# Antibody variants against a Rhizobiaceae DUF1488 protein

An arginine on a helix of the target, a DUF1488 domain-containing protein from Rhizobiaceae, faces both acidic and basic side chains of the starting antibody Fv. All structures and outcomes here are computed predictions, plausible but untested by experiment.

Target sequence: MPAIGAIWRAEIDAVEFHVDSGYRFVVHRNVFRTLRGSPAAGDICVAFAEAHGEAFLAAAQARIASDGSETTRAFHLNSRQVRRAMTGTSNRTAILREPGPR

Starting Fv: VH: QVQLVQSGAEVKKPGASVKVSCKASGYTFTSYDLNWMRQAPGQGLEWMGWIVPFLRVTKYADKFQGRVTFTLDTSISTAYMELSRLRSDDTAVYYCARFVNEDLDPRTYWGQGTLVTVSS VL: DVVMTQSPLSLPVTLGQPASISCRSSQSLQDSNGDNDLHWYLQKPGQSPQLLIYKASTRASGVPDRFSGSGSGTDFTLKISRVEAEDVGVYYCMQDLESPYTFGQGTKLEIK

Numbering is sequential along each chain. That arginine, target R33, pairs with light-chain D31 and D37, with light-chain K55 close by. Other salt bridges join target R29 to light-chain E98, target R36 to heavy-chain D33, and target D43 to heavy-chain K59. Each mutant is built on the incumbent, the best design so far, and its swaps carry forward only if it takes over.

## 1. Heavy-chain D33->E and W50->F

Under these swaps, predicted affinity drops sharply. Heavy-chain D33 in CDR-H1 pairs with target R36, while heavy-chain W50 in CDR-H2 rests against target D43 and I44. The mutant cannot be placed reliably, so either the longer acid or the smaller ring could be responsible.

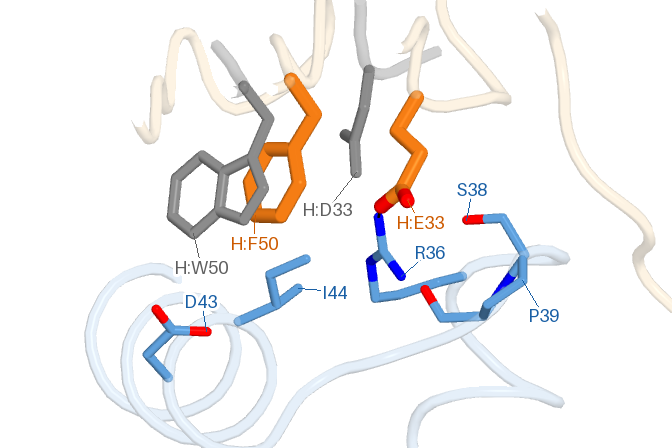
Heavy-chain D33->E and W50->F, with old side chains gray, new ones orange, and target residues including R36, D43 and I44 blue. Only one of the repeated predictions is pictured each time, with dashes for its possible hydrogen bonds; the description keeps to bonds found in a majority of the models.

## 2. Heavy-chain D33->Y and light-chain D96->Y

Grafting these tyrosines onto the incumbent greatly loosens its modelled grip. One removes the charge facing target R36, and the other adds bulk where CDR-L3 meets target P39. No dependable pose emerges to separate their effects.

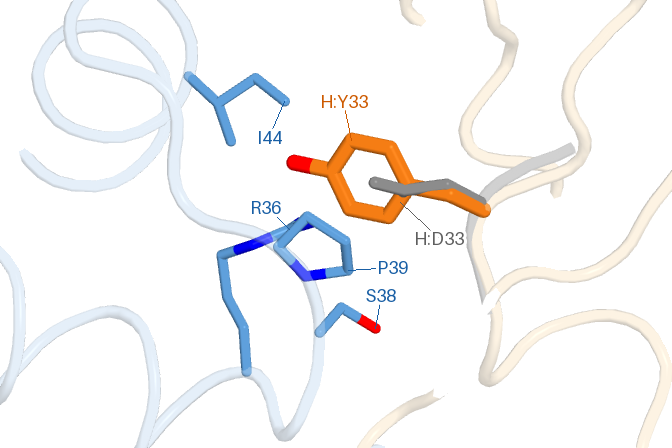
Heavy-chain D33->Y, overlaid on the incumbent's pose near target R36 and P39.

## 3. Heavy-chain L55->F and light-chain E98->S

Binding-wise, this mutant is predicted to be severely impaired. Heavy-chain L55 lies against target A47 and F48, and light-chain E98 engages target R29 and the G42 backbone. Serine forfeits a salt bridge and phenylalanine may crowd the helix, but the mutant's placement is too uncertain to tell which matters.

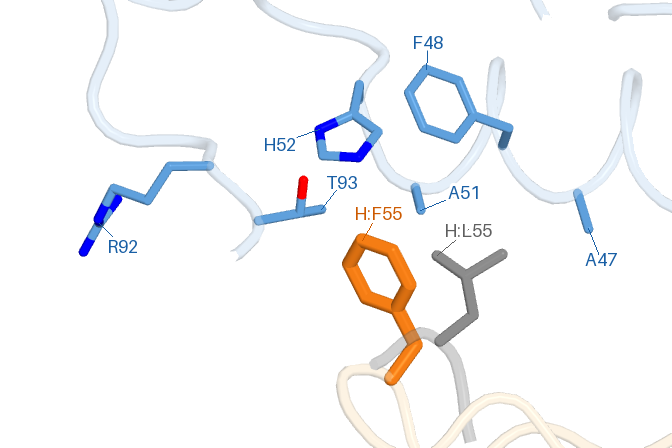
Heavy-chain L55->F, overlaid on the incumbent's pose near target A47 and F48.

## 4. Heavy-chain L55->R and light-chain Y101->F

The model suggests that these swaps leave affinity far lower than before. Arginine brings charge to a nonpolar patch, while light-chain Y101, which grazes target P39, A41 and I44, loses its hydroxyl. Without a trustworthy pose, both remain suspects.

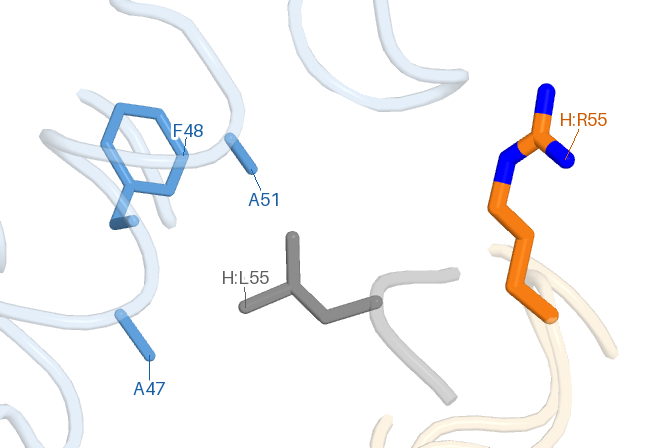
Heavy-chain L55->R, overlaid on the incumbent's pose near target A47, F48 and A51.

## 5. Heavy-chain V52->Y

Under this swap alone, computed affinity falls steeply. The CDR-H2 valine only brushes target R36 and I44, yet with tyrosine the model finds no convincing arrangement. There is probably too little room for a ring.

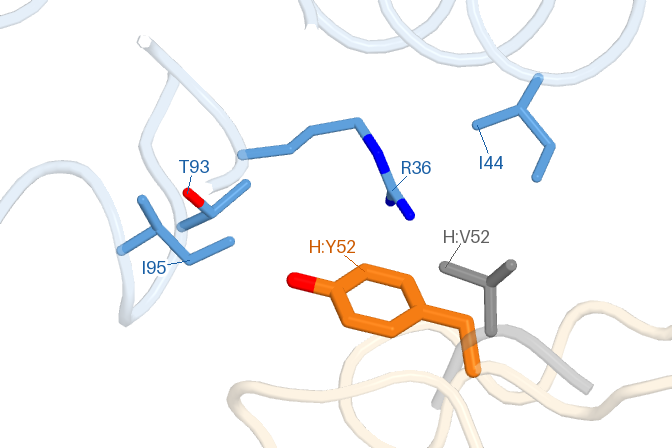
Heavy-chain V52->Y, overlaid on the incumbent's pose near target R36 and I44.

## 6. Heavy-chain V100->P and D103->I

Grafting this CDR-H3 pair onto the incumbent greatly improves its predicted grip. The old residues merely skim the target. Now the heavy-chain P100 backbone hydrogen-bonds to target S38, heavy-chain I103 settles against target G37, and heavy-chain E102 bonds to that glycine, backbone to backbone. Heavy-chain F54 gives up its contact with target I95.

Proline may stiffen CDR-H3, and isoleucine may cover the glycine better than a charged aspartate, though neither is tested alone. Both carry forward.

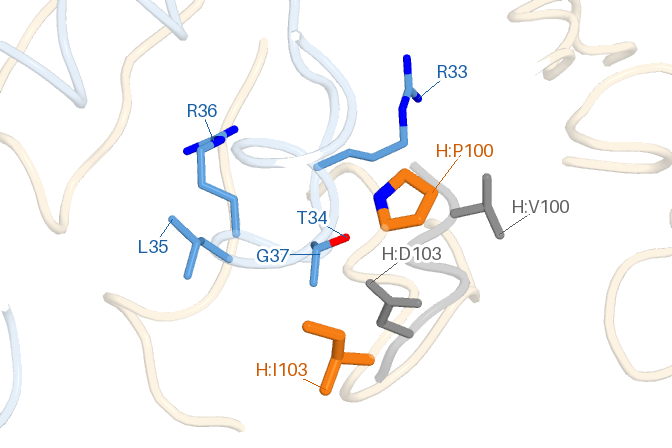
Heavy-chain V100->P and D103->I beside target R33 through G37.

## 7. Heavy-chain F54->V and light-chain D37->Y

In modelled binding, this mutant is essentially unchanged. The heavy-chain swap sheds a faint contact with target H52. Light-chain position 37 trades its salt bridge with target R33 for packing against target R29 and P39, while heavy-chain E102 picks up the arginine. These changes may cancel, and the incumbent stays.

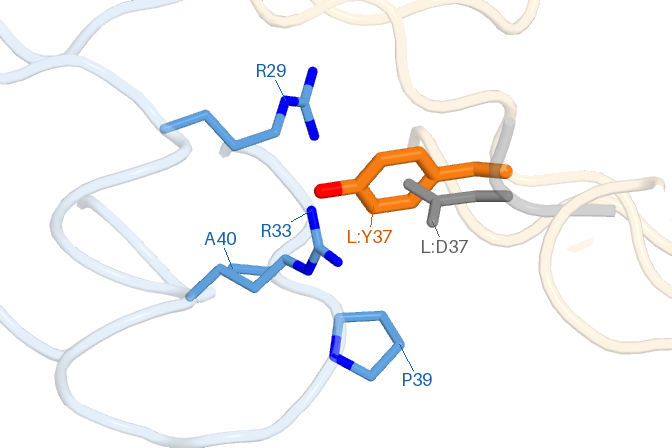
Light-chain D37->Y with target R29, R33 and P39.

## 8. Heavy-chain L55->S and light-chain N33->R

The model suggests that these swaps leave affinity much lower. Serine loses the leucine's contact with target F48. The new CDR-L1 arginine still touches target N30 but sits near target R33, so lost packing and charge repulsion could both contribute.

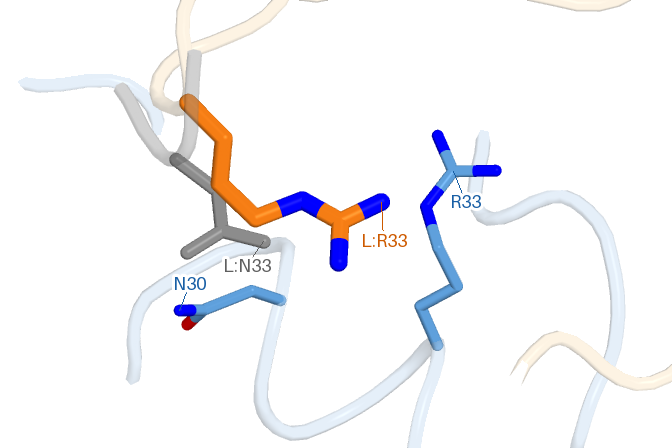
Light-chain N33->R with target N30 and R33.

## 9. Light-chain L97->F

Under this CDR-L3 swap, predicted affinity holds about steady. Like leucine, phenylalanine lies along target R29 and hydrogen-bonds to it through the backbone, although light-chain S32 loses some contact with target D13. The ring seems tolerated, but the incumbent stands.

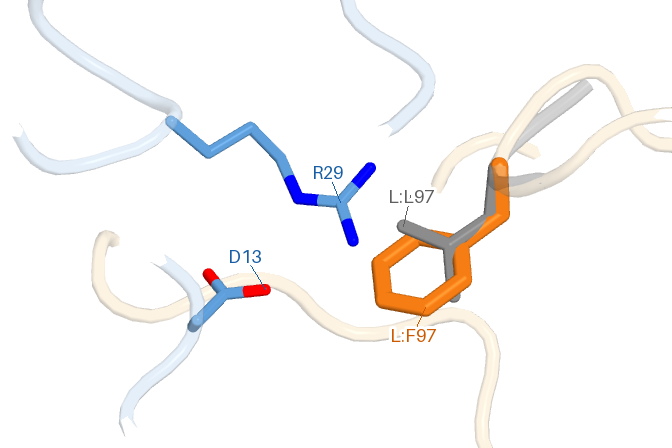
Light-chain L97->F with target D13 and R29.

## 10. Heavy-chain N101->V

Grafting this valine onto the incumbent drastically loosens its computed grip. It still meets target G37 but cannot reproduce the asparagine's hydrogen bond to the target R36 backbone. Heavy-chain P100, E102 and I103 also lose contacts with target G37 and S38, suggesting that asparagine holds the loop in register.

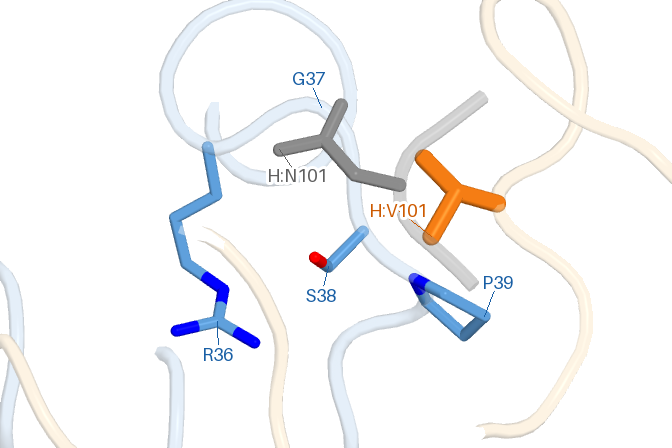
Heavy-chain N101->V beside target R36 through P39.

## 11. Light-chain N33->S and K55->Y

Binding-wise, this mutant is predicted to be impaired. The CDR-L2 tyrosine replaces a like charge near target R33 with a hydrogen bond and packing, and heavy-chain E102 and light-chain D35 also engage that arginine. However, light-chain D37 loses its salt bridge, and serine scarcely reaches target N30. The losses may outweigh the gains, though the contacts alone do not settle why.

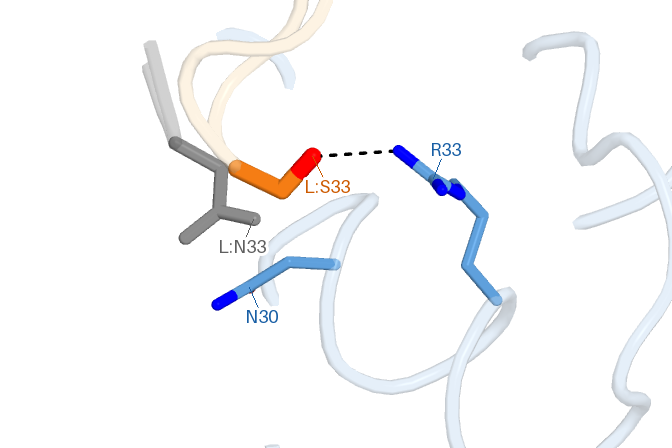
Light-chain N33->S with target N30 and R33.

## 12. Heavy-chain S31->A and L55->Y

The model suggests that these swaps leave affinity far below the incumbent's. Heavy-chain position 31 stays peripheral, the tyrosine lies against target F48 and A51, and heavy-chain W50 gains contact with target D43. Heavy-chain P100 loses its hydrogen bond to target S38, perhaps because the added bulk disturbs how CDR-H3 sits.

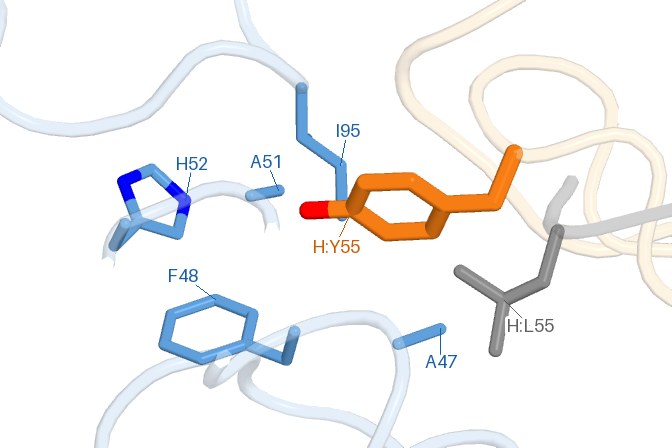
Heavy-chain L55->Y with target A47, F48 and A51.

## 13. Light-chain L97->E

Under this swap, expected affinity plunges. Glutamate could in principle pair with target R29, but it makes no lasting contact, and the leucine's packing and backbone hydrogen bond vanish. The pose shifts, and hydrogen bonds to target S38 and D13 are lost. This position apparently needs a nonpolar surface against the arginine's stalk.

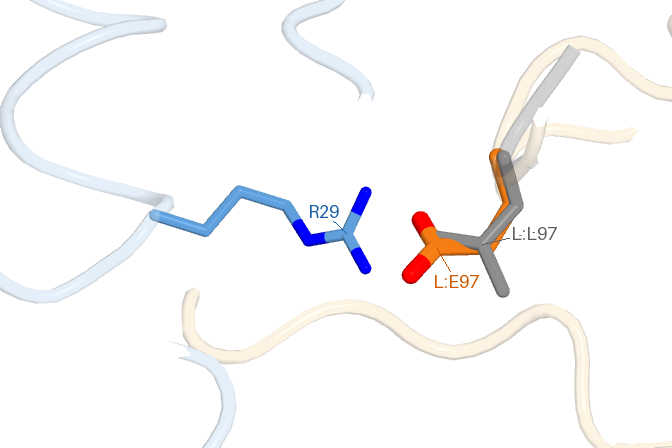
Light-chain L97->E near target R29, with the incumbent overlaid on the mutant's pose.

## 14. Heavy-chain F99->G

Grafting this glycine onto the incumbent improves its modelled grip. The CDR-H3 phenylalanine only grazes target P39, and glycine has no stable contact of its own, but neighbouring heavy-chain P100 now nestles against that proline. Removing the ring probably lets the loop settle closer. The swap carries forward.

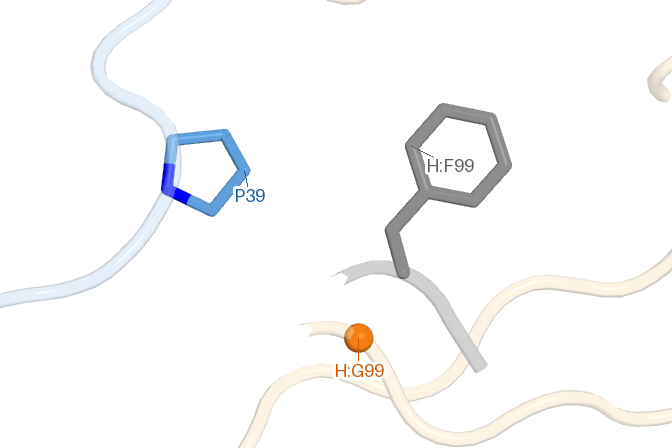
Heavy-chain F99->G with target P39.

## 15. Heavy-chain V52->W and E102->N

In predicted binding, this mutant is badly impaired, and its pose is unresolved. Heavy-chain V52 sits lightly against target R36, and heavy-chain E102 bonds to the target G37 backbone. Crowding by tryptophan would fit mutant 5, although the asparagine may share the blame.

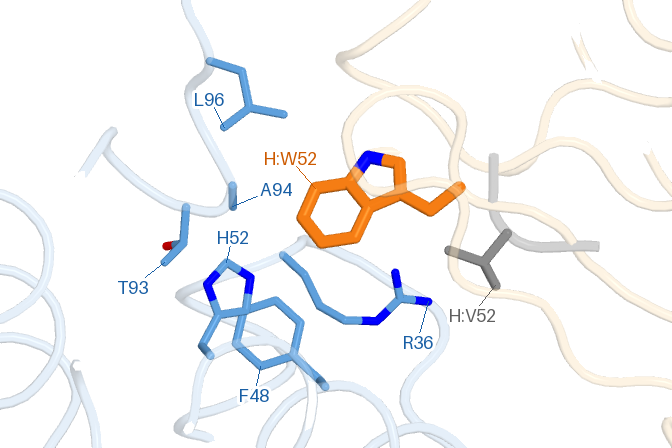
Heavy-chain V52->W with target R36, F48 and H52.

## 16. Heavy-chain E102->N and light-chain S32->K

The model suggests that these swaps leave affinity far lower, with no reliable pose. Light-chain S32 lies at the edge of target D13 and N30, where lysine may be too long. Asparagine could in principle keep the backbone bond to target G37, so the cause remains unclear.

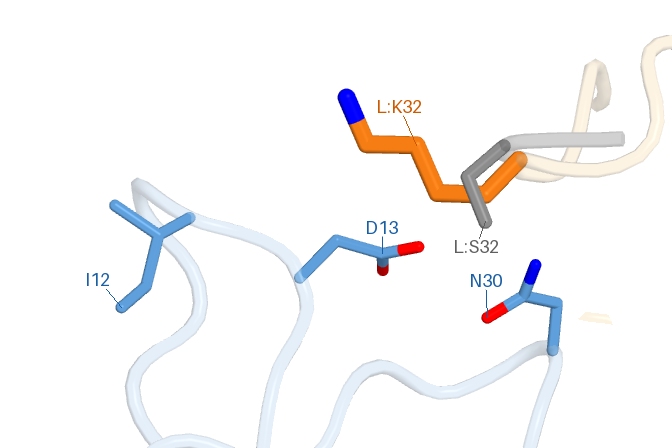
Light-chain S32->K, overlaid on the incumbent's pose near target D13 and N30.

## 17. Light-chain D37->S and L97->F

Under these swaps, predicted affinity goes up. Phenylalanine preserves the contacts with target R29. Target R33 loses its salt bridges to light-chain D31 and D37 and pairs with heavy-chain E102, a pairing also seen without net benefit in mutants 7 and 11. Phenylalanine alone is neutral in mutant 9, which points to serine or the combination, though the background differs. Both swaps carry forward.

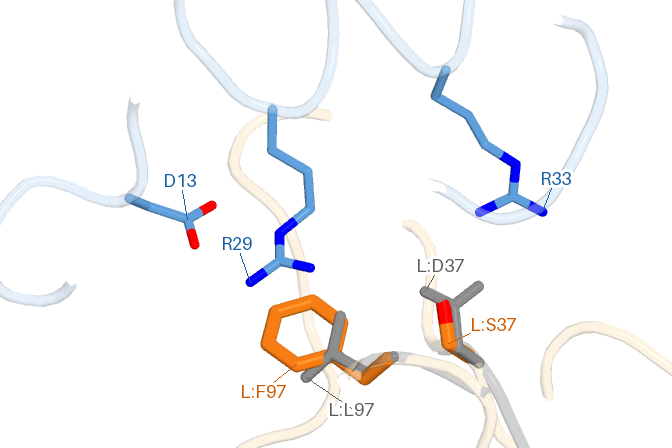
Light-chain D37->S and L97->F with target D13, R29 and R33.

## What the predictions favor

Mutant 17 is the best overall, ranking far above the start with a confidently modelled interface. It carries heavy-chain F99->G, V100->P and D103->I, plus light-chain D37->S and L97->F.

Final Fv: VH: QVQLVQSGAEVKKPGASVKVSCKASGYTFTSYDLNWMRQAPGQGLEWMGWIVPFLRVTKYADKFQGRVTFTLDTSISTAYMELSRLRSDDTAVYYCARGPNEILDPRTYWGQGTLVTVSS VL: DVVMTQSPLSLPVTLGQPASISCRSSQSLQDSNGDNSLHWYLQKPGQSPQLLIYKASTRASGVPDRFSGSGSGTDFTLKISRVEAEDVGVYYCMQDFESPYTFGQGTKLEIK

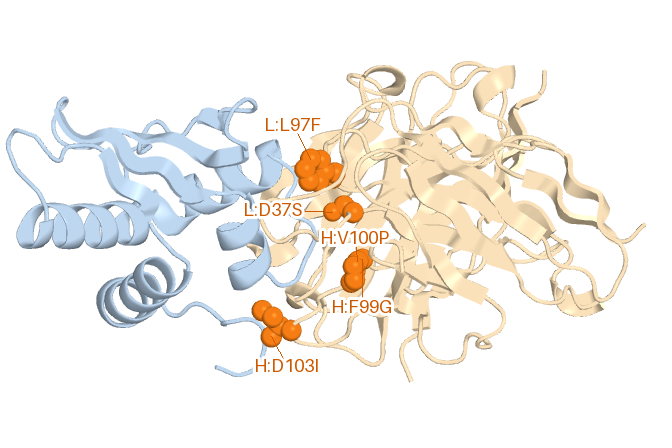
The final complex, with the target pale blue, the binder pale orange, and side chains that differ from the start as orange spheres.

The predictions favor a CDR-H3 that hugs target R36 through P39, with heavy-chain glycine at 99, proline at 100, a hydrogen-bonding asparagine at 101 and a nonpolar residue at 103. Around it, charges are matched: heavy-chain D33, K59 and E102 meet target R36, D43 and R33 respectively, and light-chain E98 meets target R29. Heavy-chain W50 and L55 cover the helix from target D43 to F48. Leucine or phenylalanine suits light-chain position 97, and light-chain position 37 need not be acidic.

The clearest things to avoid are a large ring at heavy-chain 52, loss of the hydrogen bond at heavy-chain 101, and an acid at light-chain 97. Replacing heavy-chain D33, L55 or E102, or light-chain N33, also fares poorly each time, although that evidence comes only from paired swaps.